# Editing a nanobody against PhoP

The target is the bacterial protein PhoP, an alkaline phosphatase synthesis transcriptional regulator.

Target sequence: MVQRPKVLMIDDNKEICRLMKEYLEKTGKYEVTTFTDARMGVRYAQIEKPDVILLDLMMPDMDGTEAAEYLLDDEGTRNIPLIFITAAIKKDEAEERLGQIHGHPILAKPVTPVEVMNEIDKILTLT

Starting nanobody: QVQLQESGGGLVQAGGSLRLSCAASGSIFSIYSMGWYRQAPGKQRELVAHSLSGGSAGYADSVKGRFTISRDNAKNTVYLQMNSLKPEDTAVYYCNALQEISEGRSVDYWGQGTQVTVSS

Predicted structure:
Amino acid sequence: MVQRPKVLMIDDNKEICRLMKEYLEKTGKYEVTTFTDARMGVRYAQIEKPDVILLDLMMPDMDGTEAAEYLLDDEGTRNIPLIFITAAIKKDEAEERLGQIHGHPILAKPVTPVEVMNEIDKILTLT
Amino acid sequence: QVQLQESGGGLVQAGGSLRLSCAASGSIFSIYSMGWYRQAPGKQRELVAHSLSGGSAGYADSVKGRFTISRDNAKNTVYLQMNSLKPEDTAVYYCNALQEISEGRSVDYWGQGTQVTVSS
């Protein structure tokens, strides 16, 4: 029986992280942890094993794409549901690099907390 | 820069115990996590255990219940107590530290590794 799913958000925009955490936690349905640094976020995932990961691929030199590679390759995290949030131009670039972006939801920015919540609930089958 | 020095590896019989140590020195500020990875012959390096600066610790499923990580923040040292050792625990164990060097930027540091060999 799942209490409140643990949501990890990795996005270099502090304001988006703050707003998303605030909105999702106010519903009472989720426990949200955020990082603006990709390496710290990946380390957290490896230790705390969240139930779902929201990963921003926007604006990194490669940090978001590199984080995705680590999460998908590591035995401890590769089965954690991963939702990408990205600009349309980064979507094409991400597919070239990761090779396995199929089967992972992709949300195009700008994205609302409601849209994010709906994707989380869908991937976790909470409804 | 941060330097990591491992110690405590060796040869031990199955069912035995070892305690690994890793001391950090140098420019040690804002260390987000310290912990251990291992690499067995012919295998990829894998996470064993990490401790966050706030005290949270995580373990690979294969070692949970047998290994315990602890951290002495005053000495910037992390320990791995390995009990009930199995031959499949045989590997080079690497210390890792993740330092936040500025907002949104971090750096990994690695030790040279210490060999652990578990004989049947």
């Amino acid at each position: 029986m799942v209490q409140r799913p643990k949501v990890l958000m990795i996005d270099d925009n502090k304001e988006i992280c703050r707003l998303m955490k605030e909105y999702l936690e106010k519903t009472g349905k989720y426990e949200v942890t955020t990082f603006t640094d990709a390496r710290m976020g990946v380390r957290y995932a490896q230790i705390e094993k969240p139930d779902v990961i929201l990963l921003d691929l926007m604006m990194p030199d490669m940090d978001g794409t590199e984080a995705a590679e680590y999460l998908l390759d590591d035995e401890g995290t590769r089965n954690i549901p991963l939702i990408f949030i990205t600009a349309a131009i980064k979507k094409d670039e991400a597919e070239e690099r990761l090779g396995q972006i199929h089967g992972h939801p992709i949300l195009a920015k700008p994205v609302t907390p409601v849209e994010v919540m709906n994707e989380i609930d869908k991937i976790l089958t909470l409804t | 820069q941060v330097q990591l020095q491992e110690s405590g590896g060796g040869l031990v019989q199955a069912g035995g115990s070892l305690r690994l140590s890793c001391a950090a020195s140098g420019s040690i500020f804002s260390i987000y996590s310290m912990g251990w990875y291992r690499q067995a012959p012919g295998k990829q390096r894998e996470l064993v255990a990490h401790s966050l600066s706030g005290g949270s610790a995580g373990y690979a499923d294969s070692v949970k219940g047998r290994f315990t990580i602890s951290r002495d923040n005053a000495k910037n040292t992390v320990y791995l107590q390995m009990n009930s050792l199995k031959p499949e625990d045989t590997a080079v164990y690497y210390c890792n530290a993740l330092q936040e060097i500025s907002e949104g930027r971090s750096v990994d540091y690695w030790g040279q590794g210490t060999q652990v060999t578990v004989s049947s």

The site centers on a target helix carrying R39, M40, R43, Y44, I47 and E48, with F35, T36, D37 and K14 nearby. Numbering runs sequentially along each chain, without an antibody scheme.

All structures here are computed, and every effect on binding comes from a calculated interface score rather than an experiment. Each candidate edits the template, meaning the best nanobody so far, and is compared with it.

## What does S56L + E100D + G104R do?

It comes out far behind in the prediction, with no reliable pose. In the template, CDR2's S56 hydrogen-bonds to target E48, which leucine's side chain cannot do. In CDR3, E100 rests against target M40, while G104 only grazes target T36 and D37. No single edit can be blamed.

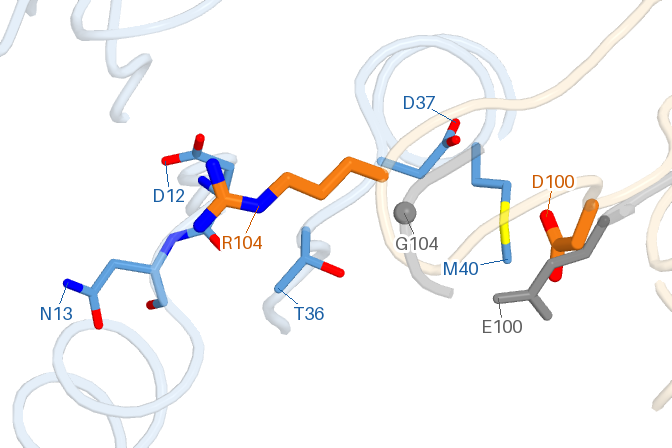
G104R and E100D laid onto the template's pose near target D12, T36, D37 and M40, with old side chains gray, new ones orange and target residues blue. Here and below, any dashes link polar atoms that lie close in one sampled model; the discussion ignores those that don't recur across predictions.

## How does Y32K + Y59Q + L98E fare?

The predicted effect is strongly negative, and the pose is unresolved. CDR1's Y32 and CDR3's L98 normally cover target M40 and R43, whereas CDR2's Y59 has no steady contact. Putting two charges on that partly greasy surface may be costly.

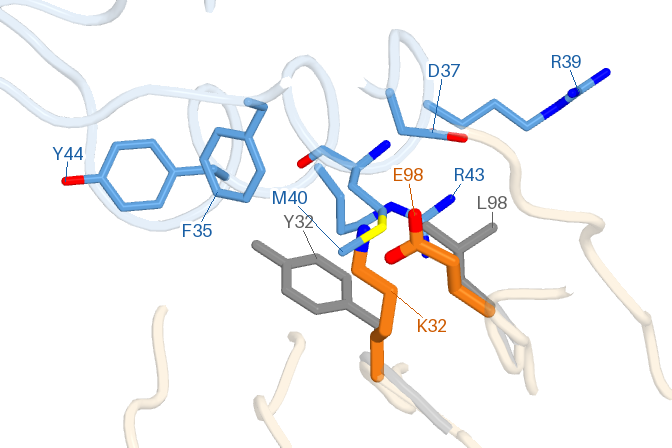
L98E and Y32K laid onto the template's pose near target F35, R39, M40 and R43.

## What happens with Y32R + S56A + L98H?

This candidate is a poorer predicted binder, and it docks differently. The nanobody's R32 has no lasting contact, and its A56 meets target R39 instead of E48. H98 leaves target R39 and M40 to hydrogen-bond with R43 and D74, suggesting that leucine helps hold the original pose.

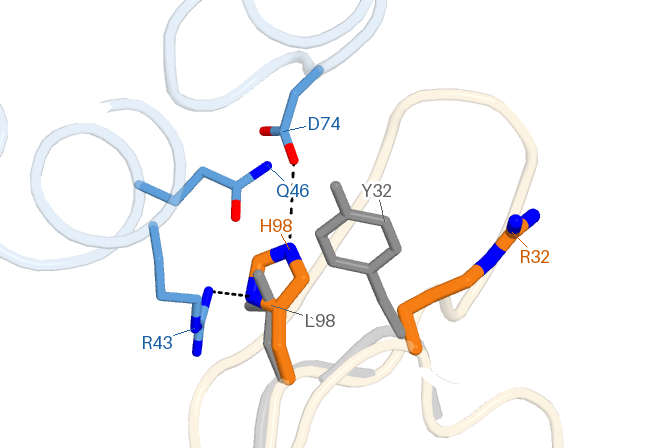
L98H and Y32R near target R43, Q46 and D74, with the old binder laid onto the new pose.

## Where does Y32R + H50G + G58N land?

It is about level by the score, so the template stays. The nanobody's R32 keeps only target M40 among tyrosine's partners. In CDR2, G50 gives up histidine's packing on target R43 and I47, but N58 now leans on I47 and hydrogen-bonds to its backbone. Gains and losses plausibly cancel.

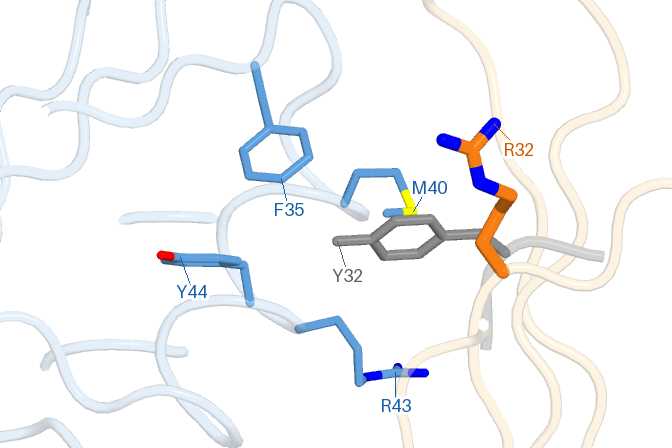
Y32R beside target F35, M40, R43 and Y44.

## What comes of E103D + R105N + S106D?

These CDR3 edits are predicted to weaken binding sharply, leaving no dependable pose. In the template, E103 forms a salt bridge with target K14, R105 bonds to target D37 through its backbone, and S106 hydrogen-bonds to D37 and R39. An aspartate at 106 would face D37's like charge, a possible cause.

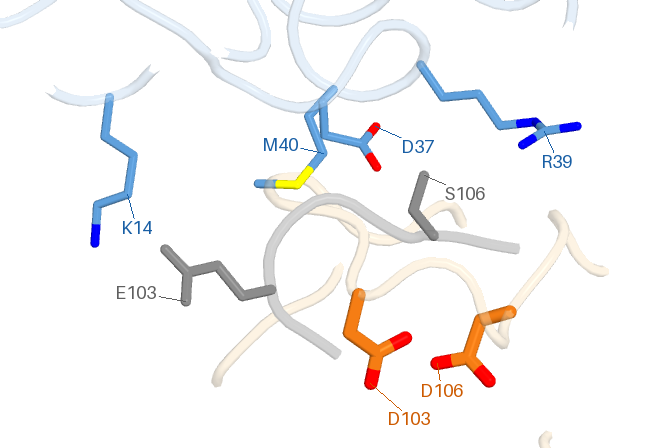
S106D and E103D laid onto the template's pose near target K14, D37, R39 and M40.

## How does I31L + L52I + S56P compare?

It is inferior by the score. CDR1's position 31 has no steady contact either way. In CDR2, I52 packs against target Y44 where leucine met I47, and P56 loses serine's hydrogen bond to target E48. A new salt bridge from binder R105 to target D61 apparently does not compensate.

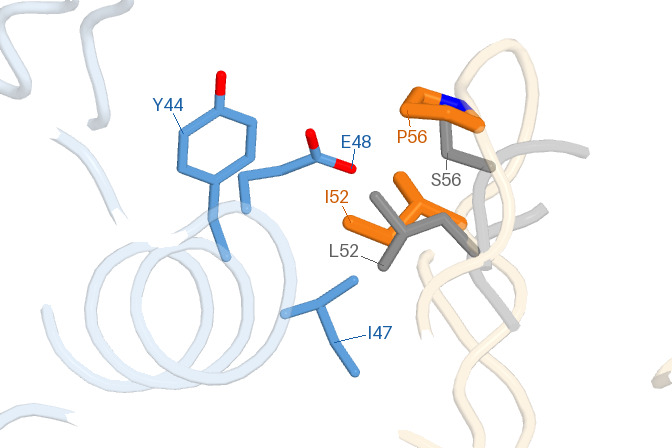
L52I and S56P beside target Y44, I47 and E48.

## What does S33G + E100L + G104S change?

The candidate comes out behind in the prediction, and its pose is uncertain. Glycine removes the CDR1 hydroxyl that bonds to target R43. Leucine at 100 might seem suited to target M40, and serine adds little bulk near T36 and D37, but their separate effects are unknown.

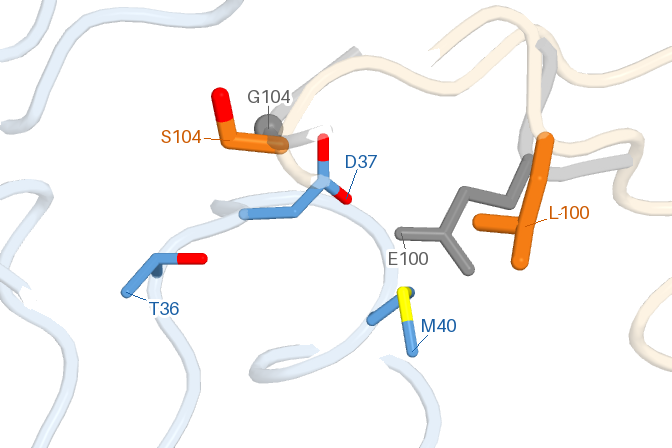
G104S and E100L near target T36, D37 and M40.

## How does Y32F + G55R + G104R do?

It is predicted to strengthen binding and becomes the template. F32 retains tyrosine's packing on target F35, M40 and R43, so the hydroxyl looks dispensable. CDR2's R55 finds no steady partner, but R104 reaches the backbone of target D12. Binder E103 also gains a backbone bond to target T36, and S106 settles against target M40.

G104R was in the first candidate too, so its companions seem to matter.

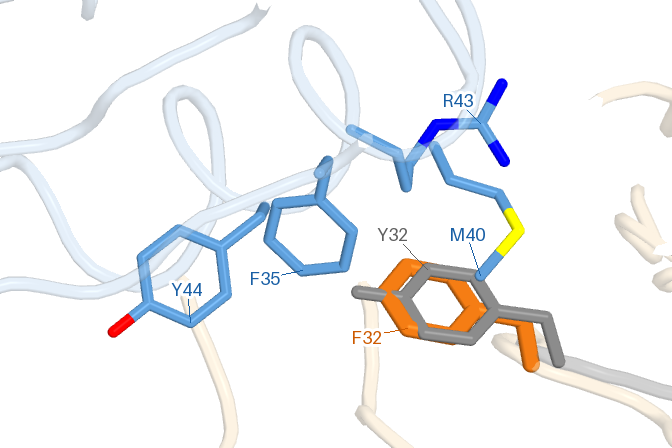
Y32F beside target F35, M40, R43 and Y44.

## What is the effect of E103S + R105D + S106T?

The predicted effect is negative. Binder S103 keeps the backbone bond to target T36 but cannot form the salt bridge with K14. D105 loses its hold on target D37, although T106 still bonds to D37 and R39. The missing charge pair is a plausible cause.

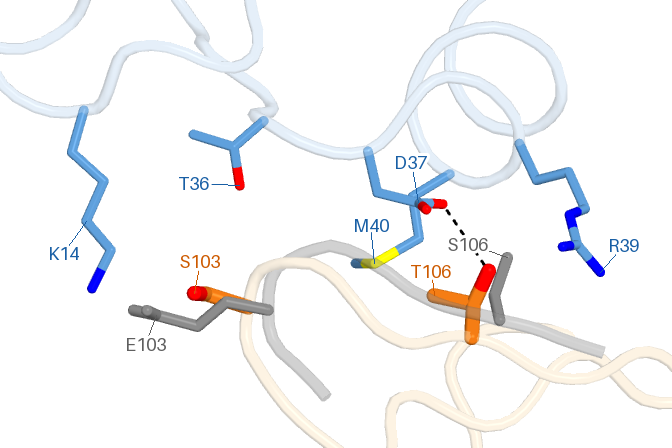
S106T and E103S near target K14, T36, D37, R39 and M40.

## Where does F32V + H50W + L52S end up?

It is a much poorer predicted binder, with no trustworthy pose. Valine shrinks the cover over target F35 and M40, and serine removes the greasy side chain lying on target Y44 and I47. Tryptophan may also crowd histidine's place against target R43 and I47.

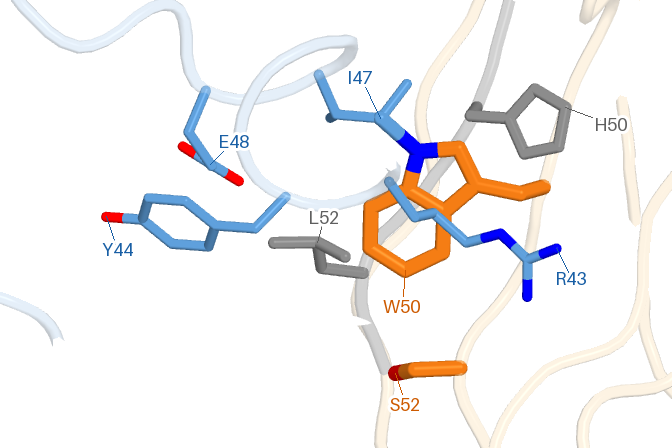
H50W and L52S near target R43, Y44, I47 and E48.

## What follows from F32W + E103V + S106D?

The design falls far behind in the prediction and has no settled pose. Tryptophan enlarges the ring against target F35, M40 and R43, valine cannot pair with target K14, and aspartate again puts an acid beside target D37. Any of these could contribute.

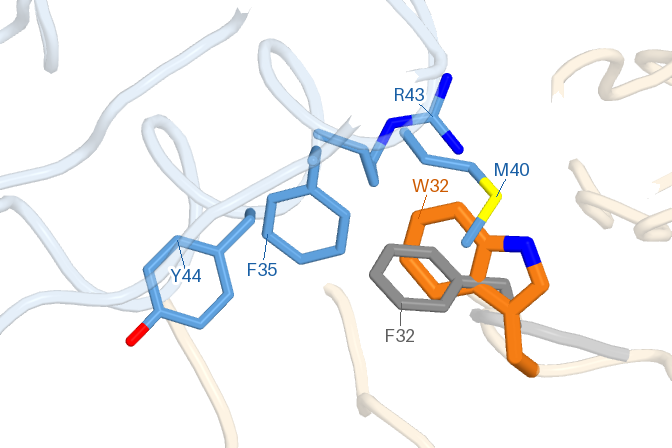
F32W laid onto the template's pose near target F35, M40, R43 and Y44.

## How does L52V + G58Y + E103Q turn out?

It is markedly inferior by the score. The nanobody's Y58 gains contacts with target Q46 and D74, but its smaller V52 keeps only I47, losing Y44 and E48. Neutral Q103 merely brushes target K14, and binder S56 loses its bond to target E48. The new contacts seem a poor trade for the old.

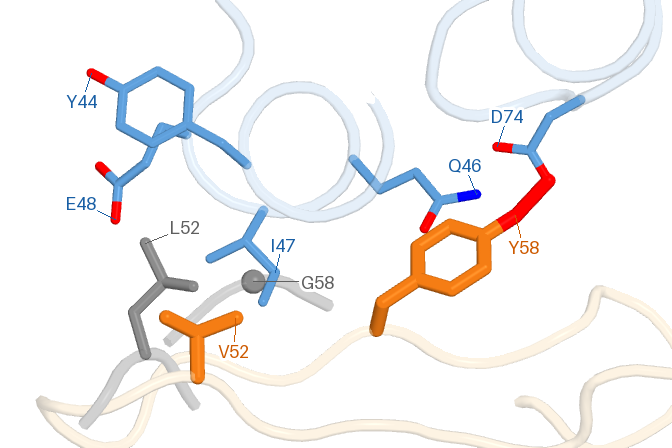
L52V and G58Y near target Y44, Q46, I47, E48 and D74.

## What does S33D + L52I + R104T bring?

The predicted effect is heavily negative, and no clear pose emerges. Aspartate could in principle pair with target R43, as serine's hydroxyl does, and isoleucine keeps position 52 hydrophobic. Threonine probably lacks arginine's reach to target D12. The cause remains unclear.

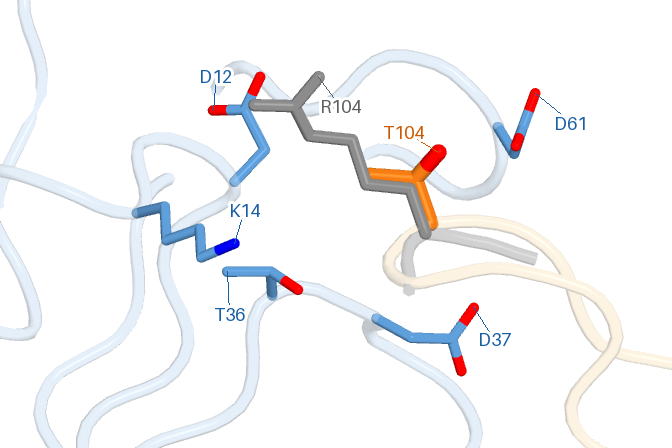
R104T laid onto the template's pose near target D12, K14, T36 and D37.

## What happens under H50Q + L52F + S106G?

Binding is predicted to weaken greatly, with no reliable placement. Glutamine replaces the ring against target R43 and I47, and phenylalanine adds bulk by target Y44. Glycine removes the hydroxyl that bonds to target D37, which may loosen CDR3.

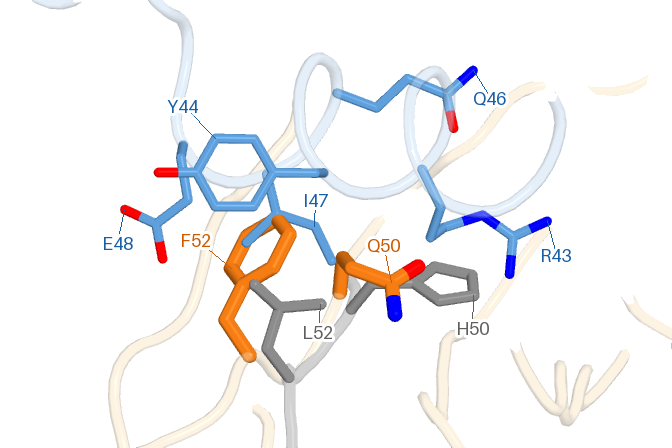
L52F and H50Q laid onto the template's pose near target R43, Y44, I47 and E48.

## How does I101L + E103D + R105D fare?

This CDR3 candidate comes out ahead in the prediction and takes over as the template. L101, like isoleucine, has no steady contact. The shorter D103 preserves both the salt bridge to target K14 and the backbone bond to T36, while D105 keeps the backbone bond to target D37.

The contacts do not explain the gain. They do suggest that the earlier losses involving E103D or R105D owed something to the accompanying edits.

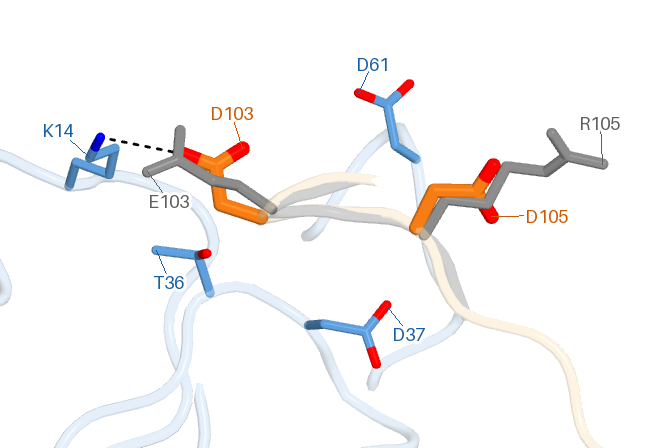
E103D and R105D near target K14, T36, D37 and D61.

## What does L52I + S56P + A57P do?

It is superior by the score, and all three CDR2 edits are kept. I52 packs on target Y44 and I47 but leaves E48. P56 gives up the hydrogen bond to E48, and P57 loses alanine's faint touch on I47. Binder R55 now forms a salt bridge with target E48, though binder S33 loses its bond to target R43.

L52I + S56P was predicted to lose ground earlier, alongside I31L and without R55. Here the prolines may shape the loop so that arginine takes over at E48, though other differences could matter.

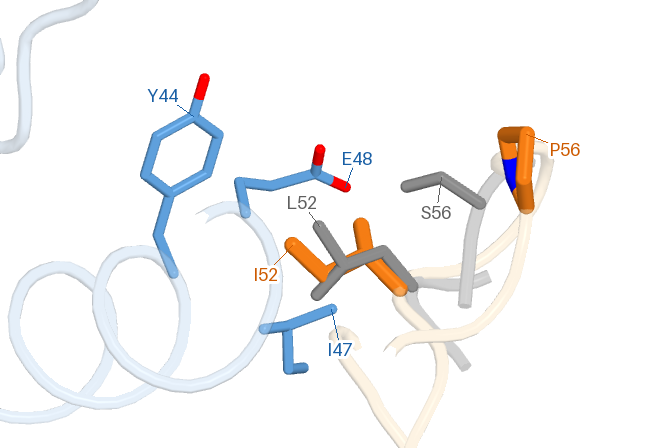
L52I and S56P beside target Y44, I47 and E48.

## The resulting nanobody

The best design carries Y32F + L52I + G55R + S56P + A57P + I101L + E103D + G104R + R105D. It is a far better predicted binder than the start, with moderate confidence in its modelled interface.

Final sequence: QVQLQESGGGLVQAGGSLRLSCAASGSIFSIFSMGWYRQAPGKQRELVAHSISGRPPGYADSVKGRFTISRDNAKNTVYLQMNSLKPEDTAVYYCNALQELSDRDSVDYWGQGTQVTVSS

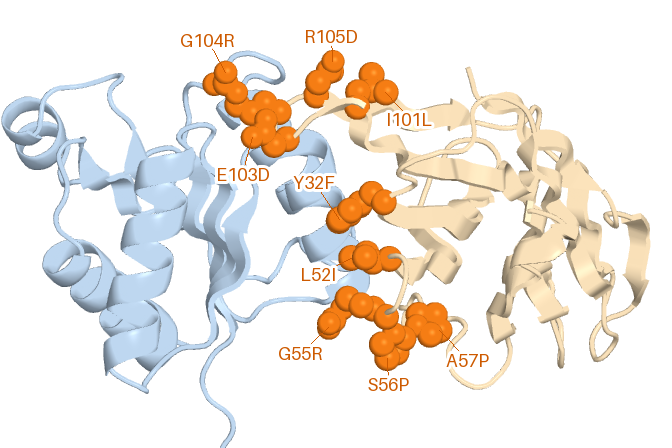
The final complex, with the target pale blue, the binder pale orange and side chains that differ from the start as orange spheres.

## What this target wants

Since edits always came in groups, these preferences are inferences. The predictions favor hydrophobic cover over target F35, M40 and R43 from binder F32 and L98, and leucine or isoleucine at 52 against target Y44 and I47.

Around that core, they favor complementary charges: an acid at binder 103 for target K14, the unedited D108 for target R39 and R43, and R55 for target E48. Binder R104 lies against target D12 and T36, and S106 supplies a small hydroxyl for target D37. Position 105 bonds through its backbone and accepts either charge.

The predictions disfavor combinations that neutralize binder position 103, put a polar residue at 98, add tryptophan at 32 or 50, or replace S33, E100 or S106. Above all, avoid an acid at 106, directly beside target D37.